# Minibinder mutants against YddM

The target was the putative HTH-type transcriptional regulator YddM from Gammaproteobacteria.

Target sequence: MTMHNPPHPGEFIRVVYLEPFNISARVVAKNLDVSASTFNRVISGKSGISPEMALRLSKALGRSPESWLTMQDHYNLWQAKQNTNLDNVHHMEFVST

Starting binder sequence: MSFQEKLVKEAREVLIKGDPEAMLDILEVANENKDLVSDKNYKEIFLFANFFYPYEDLELFQQ

Backbone model:
């Protein structure tokens, strides 16, 4: 099976930035100017990416702040698609016949 | 070392080296051999590619 859902930003940071380059969460938190506790909540998936965190992540790790926020939105939307019943949600027409 | 272990290892080395075209080649090999690559290992390769390329471009590449 191939992966079809987008990654949680925390997973992306751990797998792509921390592990391959042998960088500790503590070092990254210092460079983000946040507490280790705050950063650990992000990378464990317990906290989302706030706009302020997206700015910090962009400066420290790269990518645009929008890219970080969009990654979170893609993850959340994919999760919602798996768990939301839309059978009773109906299209509305806004154009008269 | 198994096929998929070699593929993940190459992908990791390509990430560290910073070679986006080589990474796409590796992702393509993984896509062509999905039955030989576990979901976990495929996801890791995909995440490495996502370092270089936006998710939207990679999603289309999976097709």
């Amino acid at each position: 099976m191939t992966m079809h859902n987008p990654p949680h930003p925390g997973e992306f940071i751990r797998v792509v930035y921390l592990e391959p380059f042998n960088i500790s969460a503590r070092v990254v938190a210092k460079n983000l100017d946040v507490s280790a506790s705050t950063f650990n909540r992000v990378i464990s998936g317990k906290s989302g990416i706030s706009p302020e965190m997206a700015l910090r992540l962009s400066k420290a790790l790269g990518r645009s702040p929008e890219s970080w926020l969009t990654m979170q939105d893609h993850y959340n939307l994919w999760q919602a698609k798996q768990n939301t019943n839309l059978d009773n949600v109906h299209h509305m027409e806004f154009v008269s016949t | 070392m198994s096929f998929q272990e070699k593929l993940v290892k190459e992908a990791r080395e390509v990430l560290i080296k910073g070679d986006p075209e080589a990474m796409l080649d590796i992702l393509e090999v993984a896509n062509e051999n999905k039955d030989l690559v576990s979901d976990k290992n495929y996801k890791e390769i995909f995440l490495f590619a996502n370092f270089f390329y936006p998710y939207e471009d990679l999603e289309l590449f999976q097709q």

No affinity was measured for these designs; all structures and outcomes below are computed predictions.

## Binder helix 2

The first mutant carried E28→K, at a position with no steady hold on the target. E28→K appeared beneficial to predicted binding, and the mutant became the current lead. K28 made no steady contact either, but binder L47 gained target F12, binder F48 gained target P20, and binder Q62 hydrogen-bonded to the target H4 backbone, while binder L15 lost target V16. The benefit was presumably indirect.

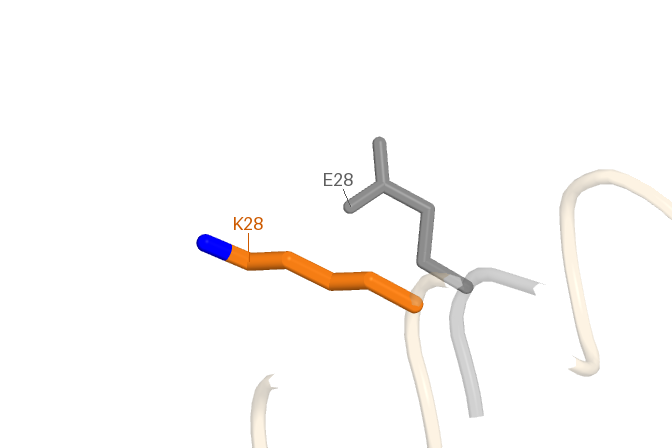
E28→K, with the old side chain gray and the new one orange; target residues, blue in close-ups, are too distant to be drawn here. In every panel, a dashed line is a polar contact in that particular model; the text follows the consensus of the predictions, so the two can differ.

## Binder helix 3 and the C-terminal segment

L47→V + N50→R + E59→R replaced three contacting residues. L47 had rested on target P7, F12 and V15, N50 had touched target F12 and bonded through its backbone to target R63, and E59 had touched target M1. The predicted outcome was a large loss of affinity. The binder could no longer be placed reliably, and no single change could be blamed.

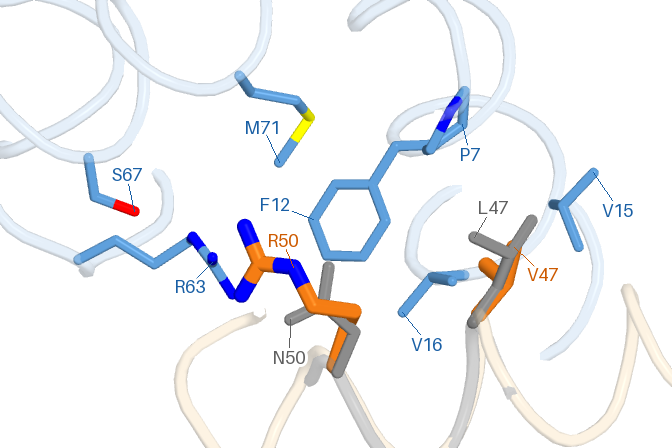
L47→V + N50→R laid onto the earlier pose, near target P7, F12, V15 and R63.

F48→A removed a ring that lay against target V15 and P20. It was flagged for a large predicted affinity loss. No dependable binding arrangement emerged, suggesting that this nonpolar patch needed much more cover than a methyl group could give.

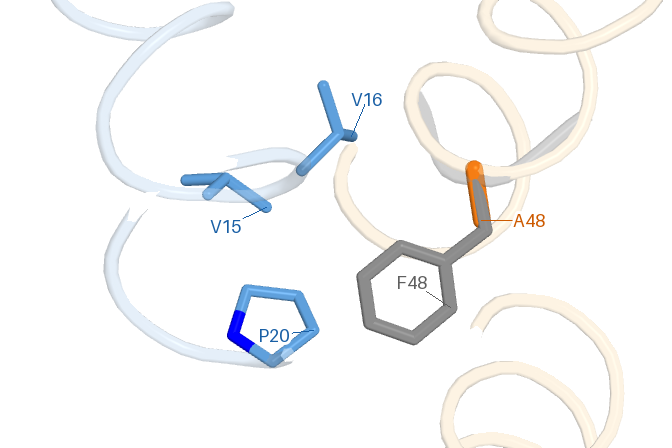
F48→A beside target V15, V16 and P20.

In L47→E + E59→L + Q63→H, the old leucine had contacted target P7, F12 and V15, the glutamate target M1, and the glutamine had grazed target H4. The combination appeared strongly detrimental to predicted binding. Its placement was uncertain. Burying a charge at position 47 was a plausible cause, although that change was not isolated.

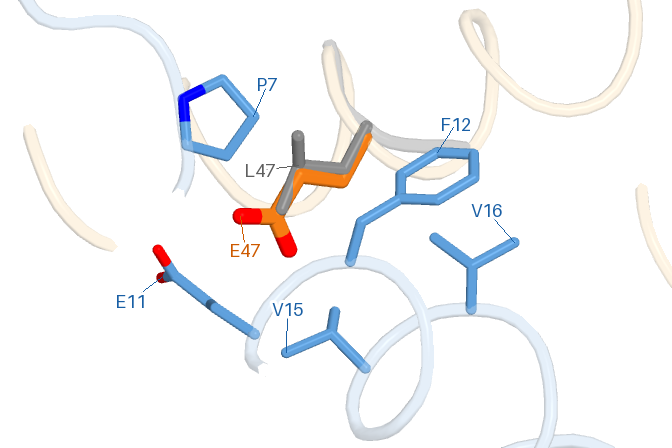
L47→E laid onto the earlier pose, among target P7, E11, F12, V15 and V16.

F51→M exchanged the ring lying on target V16 and Y17 for a flexible chain. The computed outcome was a loss of affinity. M51 kept both partners, so the contacts did not explain the result; methionine may have fitted them less snugly.

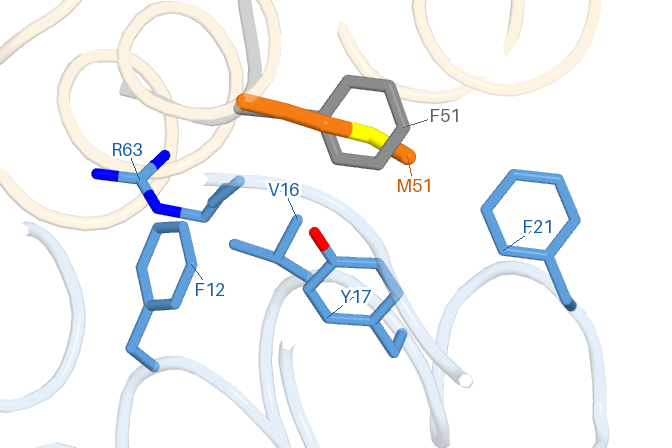
F51→M with target V16, Y17 and their neighbours.

K43→V replaced the lysine that formed a salt bridge with target E11. The prediction flagged a large affinity loss. V43 had no steady partner, and the contacts of binder F48 with target P20 and binder Q62 with the target H4 backbone disappeared, though binder Y55 gained target H74. A short, neutral side chain probably could not substitute for the charge pair.

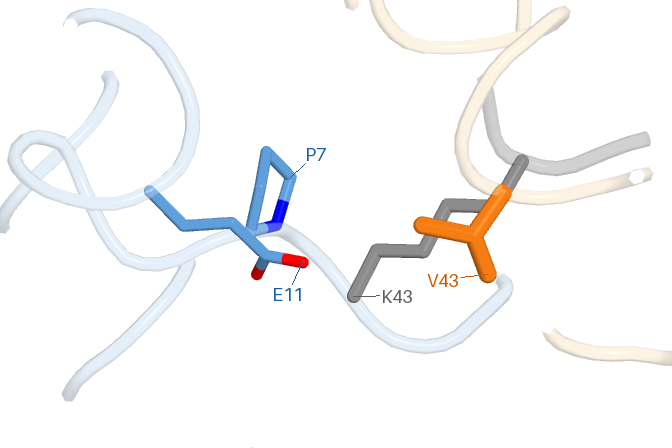
K43→V near target P7 and E11.

E59→R, alone this time, reversed the charge of a helix 4 residue touching target M1. It appeared detrimental to modelled binding. R59 held no steady contact, and binder Q62 lost its bond to the target H4 backbone, perhaps reflecting a looser grip on the target's N-terminus in this design.

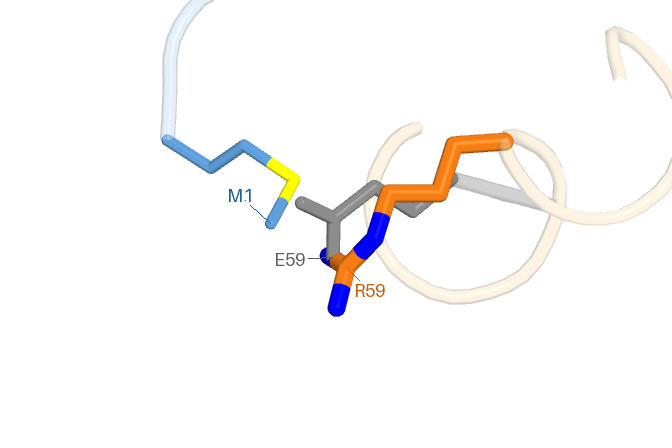
E59→R beside target M1.

F48→L put a smaller hydrophobic residue in place of the ring on target V15 and P20. Predicted affinity fell. L48 touched target V16 instead. Elsewhere, binder R12 formed a salt bridge with target E19, and binder K43 and E44 settled against target E11 and V15, respectively. Leucine cost less than alanine had, consistent with a site that rewarded nonpolar bulk.

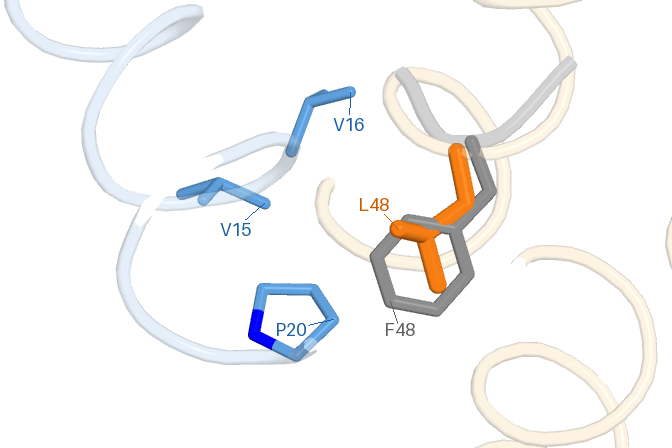
F48→L with target V15, V16 and P20.

Q62→L altered a tail residue that leaned on target M3 and H4 and hydrogen-bonded to the H4 backbone. It was flagged as making little difference to predicted affinity. L62 kept none of those contacts, suggesting that they contributed little, and the current lead remained the E28→K mutant.

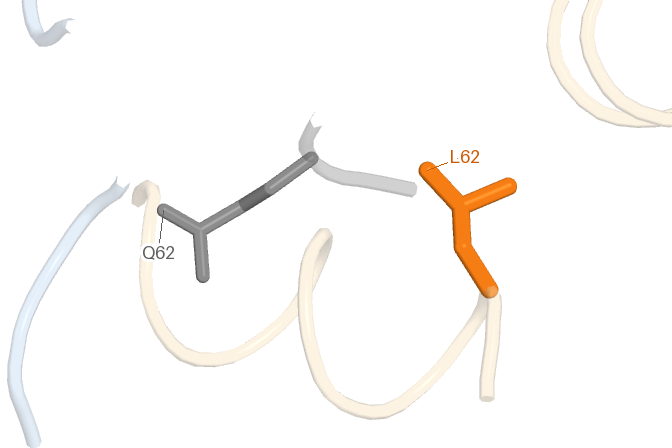
Q62→L, with the old binder laid onto the new pose and no target residue near enough to draw.

K43→R kept the positive charge that paired with target E11. It appeared beneficial to predicted binding and joined E28→K in the current lead. R43 preserved the salt bridge and added a hydrogen bond to the target N5 backbone, while binder Q62 gained one to the target T2 backbone. Arginine's broad guanidinium group probably helped by serving two partners where lysine had served one.

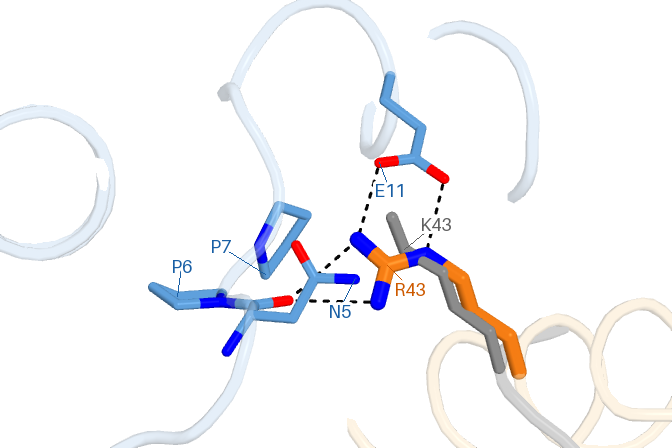
K43→R with target N5, P6, P7 and E11.

## Binder helices 1 and 3 and their surroundings

L15→H changed a helix 1 leucine seated on target P20 and F21. The predicted outcome was a large loss of affinity. H15 kept both contacts and bonded to the target V16 backbone, and binder R43 added packing against target E11. However, binder Y55 lost target M1 and binder Q62 lost its bond to target T2. The new hydrogen bond probably did not repay the cost of putting a polar ring on a hydrophobic surface.

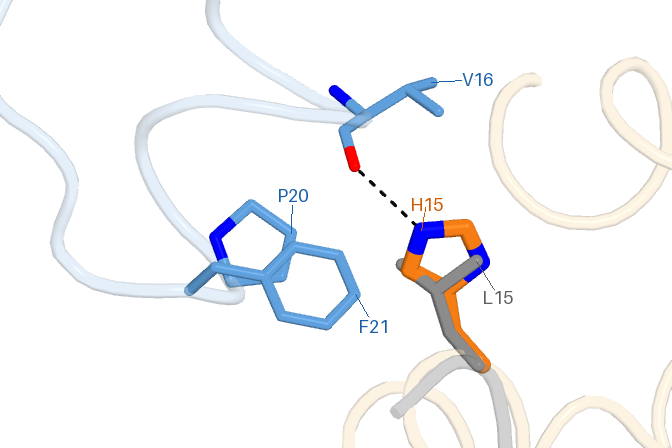
L15→H beside target V16, P20 and F21.

N50→L replaced an asparagine that touched target F12 and bonded through its backbone to target R63. It was flagged for a predicted affinity gain and was carried into the current lead. L50 kept both interactions, and binder L15 regained target V16. Leucine likely suited the aromatic neighbour better than an amide did, and the backbone bond required no polar side chain.

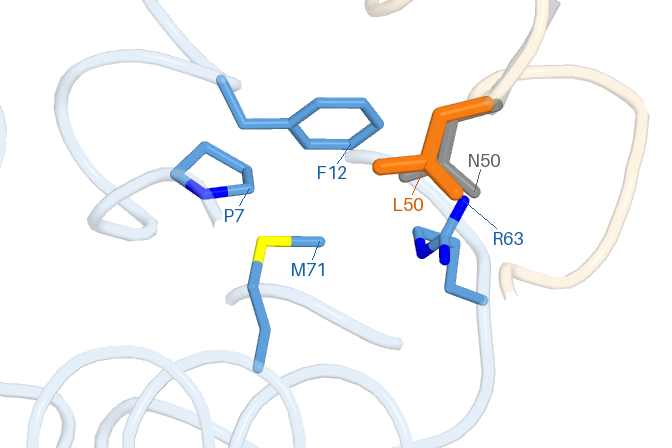
N50→L among target P7, F12, R63 and M71.

L50→D then put a carboxylate at that same contact with target F12 and R63. It appeared strongly detrimental to computed binding. D50 retained both interactions and binder L47 gained target F12, but binder L15, E56 and Q62 lost contacts with target V16, M1 and T2, respectively. The order of leucine, asparagine, then aspartate suggested a growing cost for stripping water from this side chain.

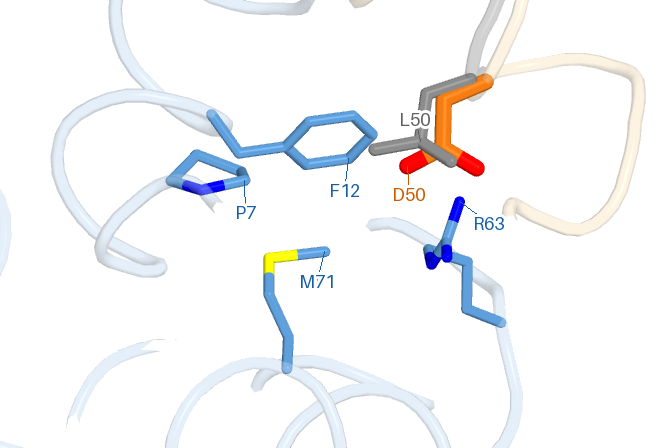
L50→D among target P7, F12, R63 and M71.

E44→K + F51→E + Y55→F spanned helices 3 and 4. E44 had brushed target V15, F51 had covered target V16 and Y17, and Y55 had touched target M1 and M3 while bonding to the target H4 backbone. The predicted outcome was a gain of affinity, and all three changes entered the current lead.

K44 still only brushed target V15. E51 kept the old packing and added a hydrogen bond to target Y17, plus a salt bridge and a backbone hydrogen bond with target R63. F55 gave up the target H4 bond and lay against target M1, M3 and P6. Binder R12 bonded to the target P20 backbone, binder L50 traded its target R63 bond for contact with target P7, and binder L15 lost target F21. The polar network around E51 was a plausible contributor, but this mutant could not apportion the credit.

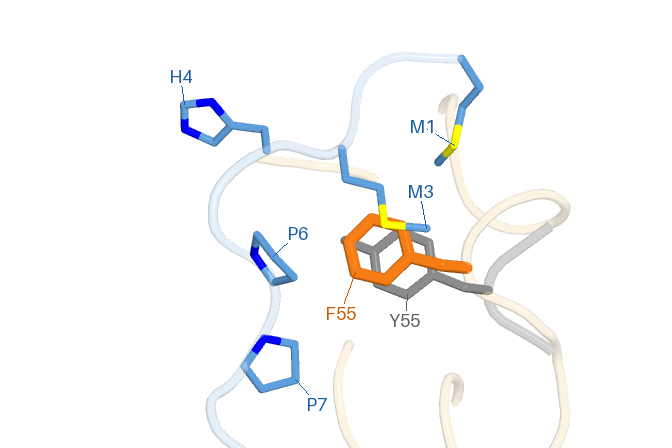
Y55→F with target M1, M3, H4, P6 and P7.

In L15→P + I16→V + E51→K, the old leucine had touched target V16 and P20, the isoleucine target F21, and the glutamate target V16, Y17 and R63. The set was flagged for a large predicted affinity loss. Neither P15 nor V16 of the binder held a steady contact, and K51 kept the packing without the polar bonds. Binder R12, F48 and F55 also lost contacts. Proline may have distorted helix 1, and lysine may have been repelled by target R63, but the effects were not separated.

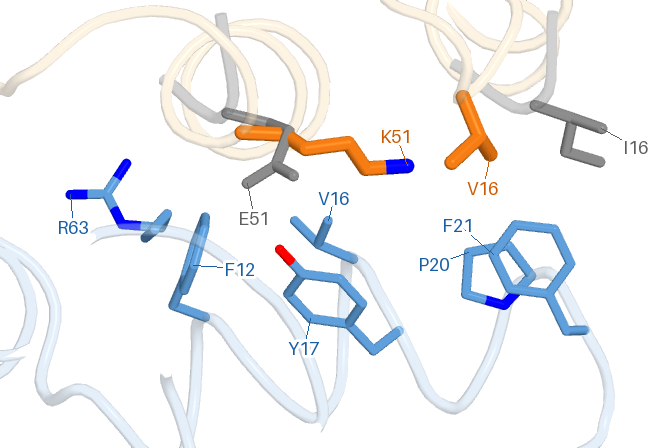
I16→V + E51→K near target V16, Y17, F21 and R63.

E51→R reversed only the charge that engaged target Y17 and R63. It appeared detrimental to predicted binding. R51 still lay on target V16 and Y17 but lost the hydrogen bonds and salt bridge. Binder L50 recovered its backbone bond to target R63, while binder L50, F55 and Q62 lost packing on target P7, P6 and H4, respectively. This supported a preference for acid over base beside the target's arginine.

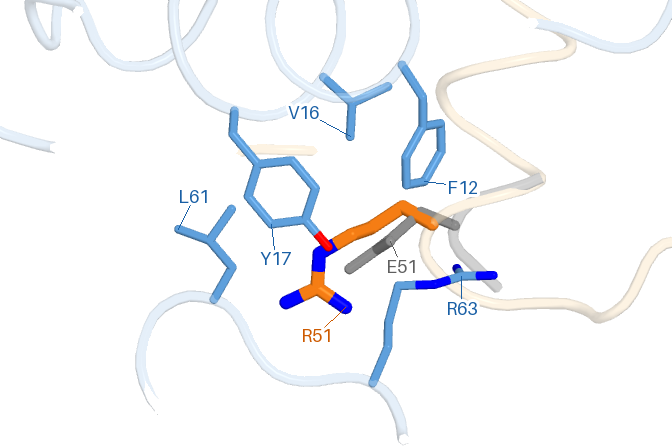
E51→R with target F12, V16, Y17, L61 and R63.

## Binder helix 4 and the target's N-terminus

E56→L replaced a glutamate resting against target M1. The computed outcome was a loss of affinity. L56 merely grazed target M3, binder F55 lost target M3 and P6, and binder Q62 lost its bond to target T2. The change seemed to unsettle the neighbouring packing without supplying a firm contact of its own.

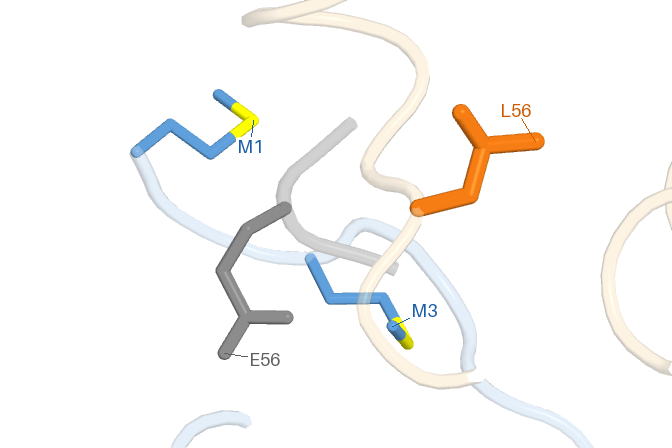
E56→L beside target M1 and M3.

E59→R was tried again in the current lead, where the glutamate still touched target M1. It was flagged as roughly neutral for predicted affinity. R59 again lacked a steady partner, but this time no other contact was lost, so its earlier cost probably depended on the surrounding design.

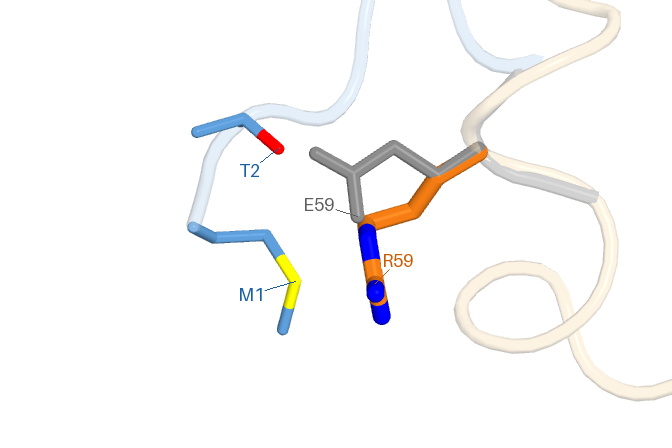
E59→R near target M1 and T2.

E59→Y placed an aromatic ring at the same contact with target M1. It appeared inconsequential for predicted binding and was not kept. Y59 touched target M1 and T2, while binder F55 lost target M1, so one contact may simply have replaced another.

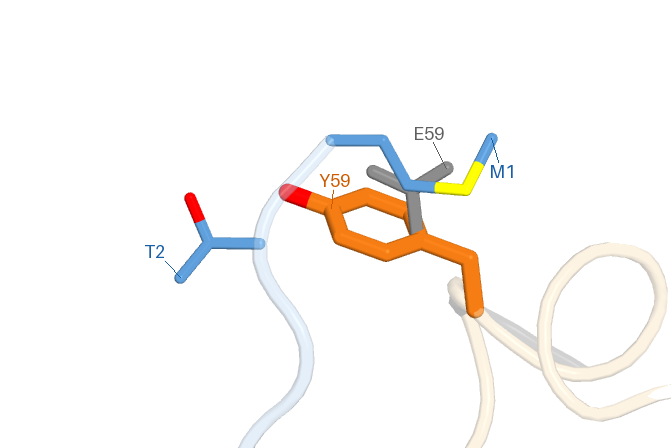
E59→Y near target M1 and T2.

## The whole interface

The best design carried E28→K + K43→R + E44→K + N50→L + F51→E + Y55→F. Its predicted binding was far better than that of the starting binder, and its interface was modelled with confidence.

Final binder sequence: MSFQEKLVKEAREVLIKGDPEAMLDILKVANENKDLVSDKNYRKIFLFALEFYPFEDLELFQQ

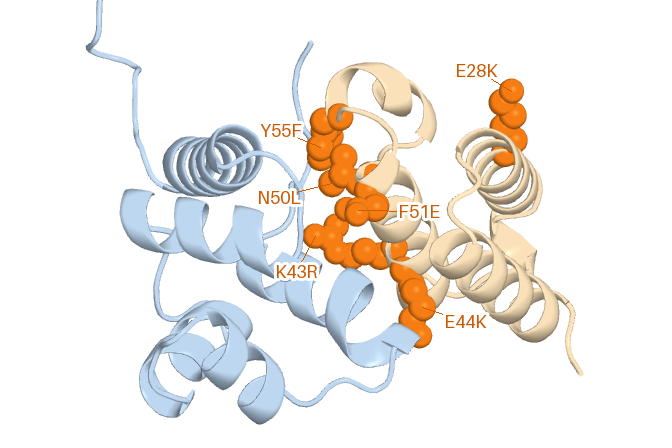
The final complex, with the target pale blue, the binder pale orange and side chains that differ from the start as orange spheres.

The predictions favored a hydrophobic centre supplied by binder helices 1 and 3. This meant a large ring at binder position 48 over target V15, V16 and P20, leucine at 50 against target P7 and F12, and leucine at 15 beside target P20. Binder L47 and F55 extended the nonpolar surface toward the target's N-terminus, although neither position was changed alone.

Around that centre, they favored complementary charges: arginine at binder position 43, reaching target E11 and the N5 backbone, and glutamate at 51, meeting target Y17 and R63. Glutamate was preferred to leucine at binder position 56, and lysine at 28 helped without a steady contact. Binder positions 59 and 62 were more tolerant, though 59 depended on context.

The predictions argued against shrinking binder position 48, removing the positive charge at 43, placing a positive charge at 51, or putting polar groups at 15 or 50. An added contact was not enough by itself: the favored side chains also matched the chemistry of the target surface they covered.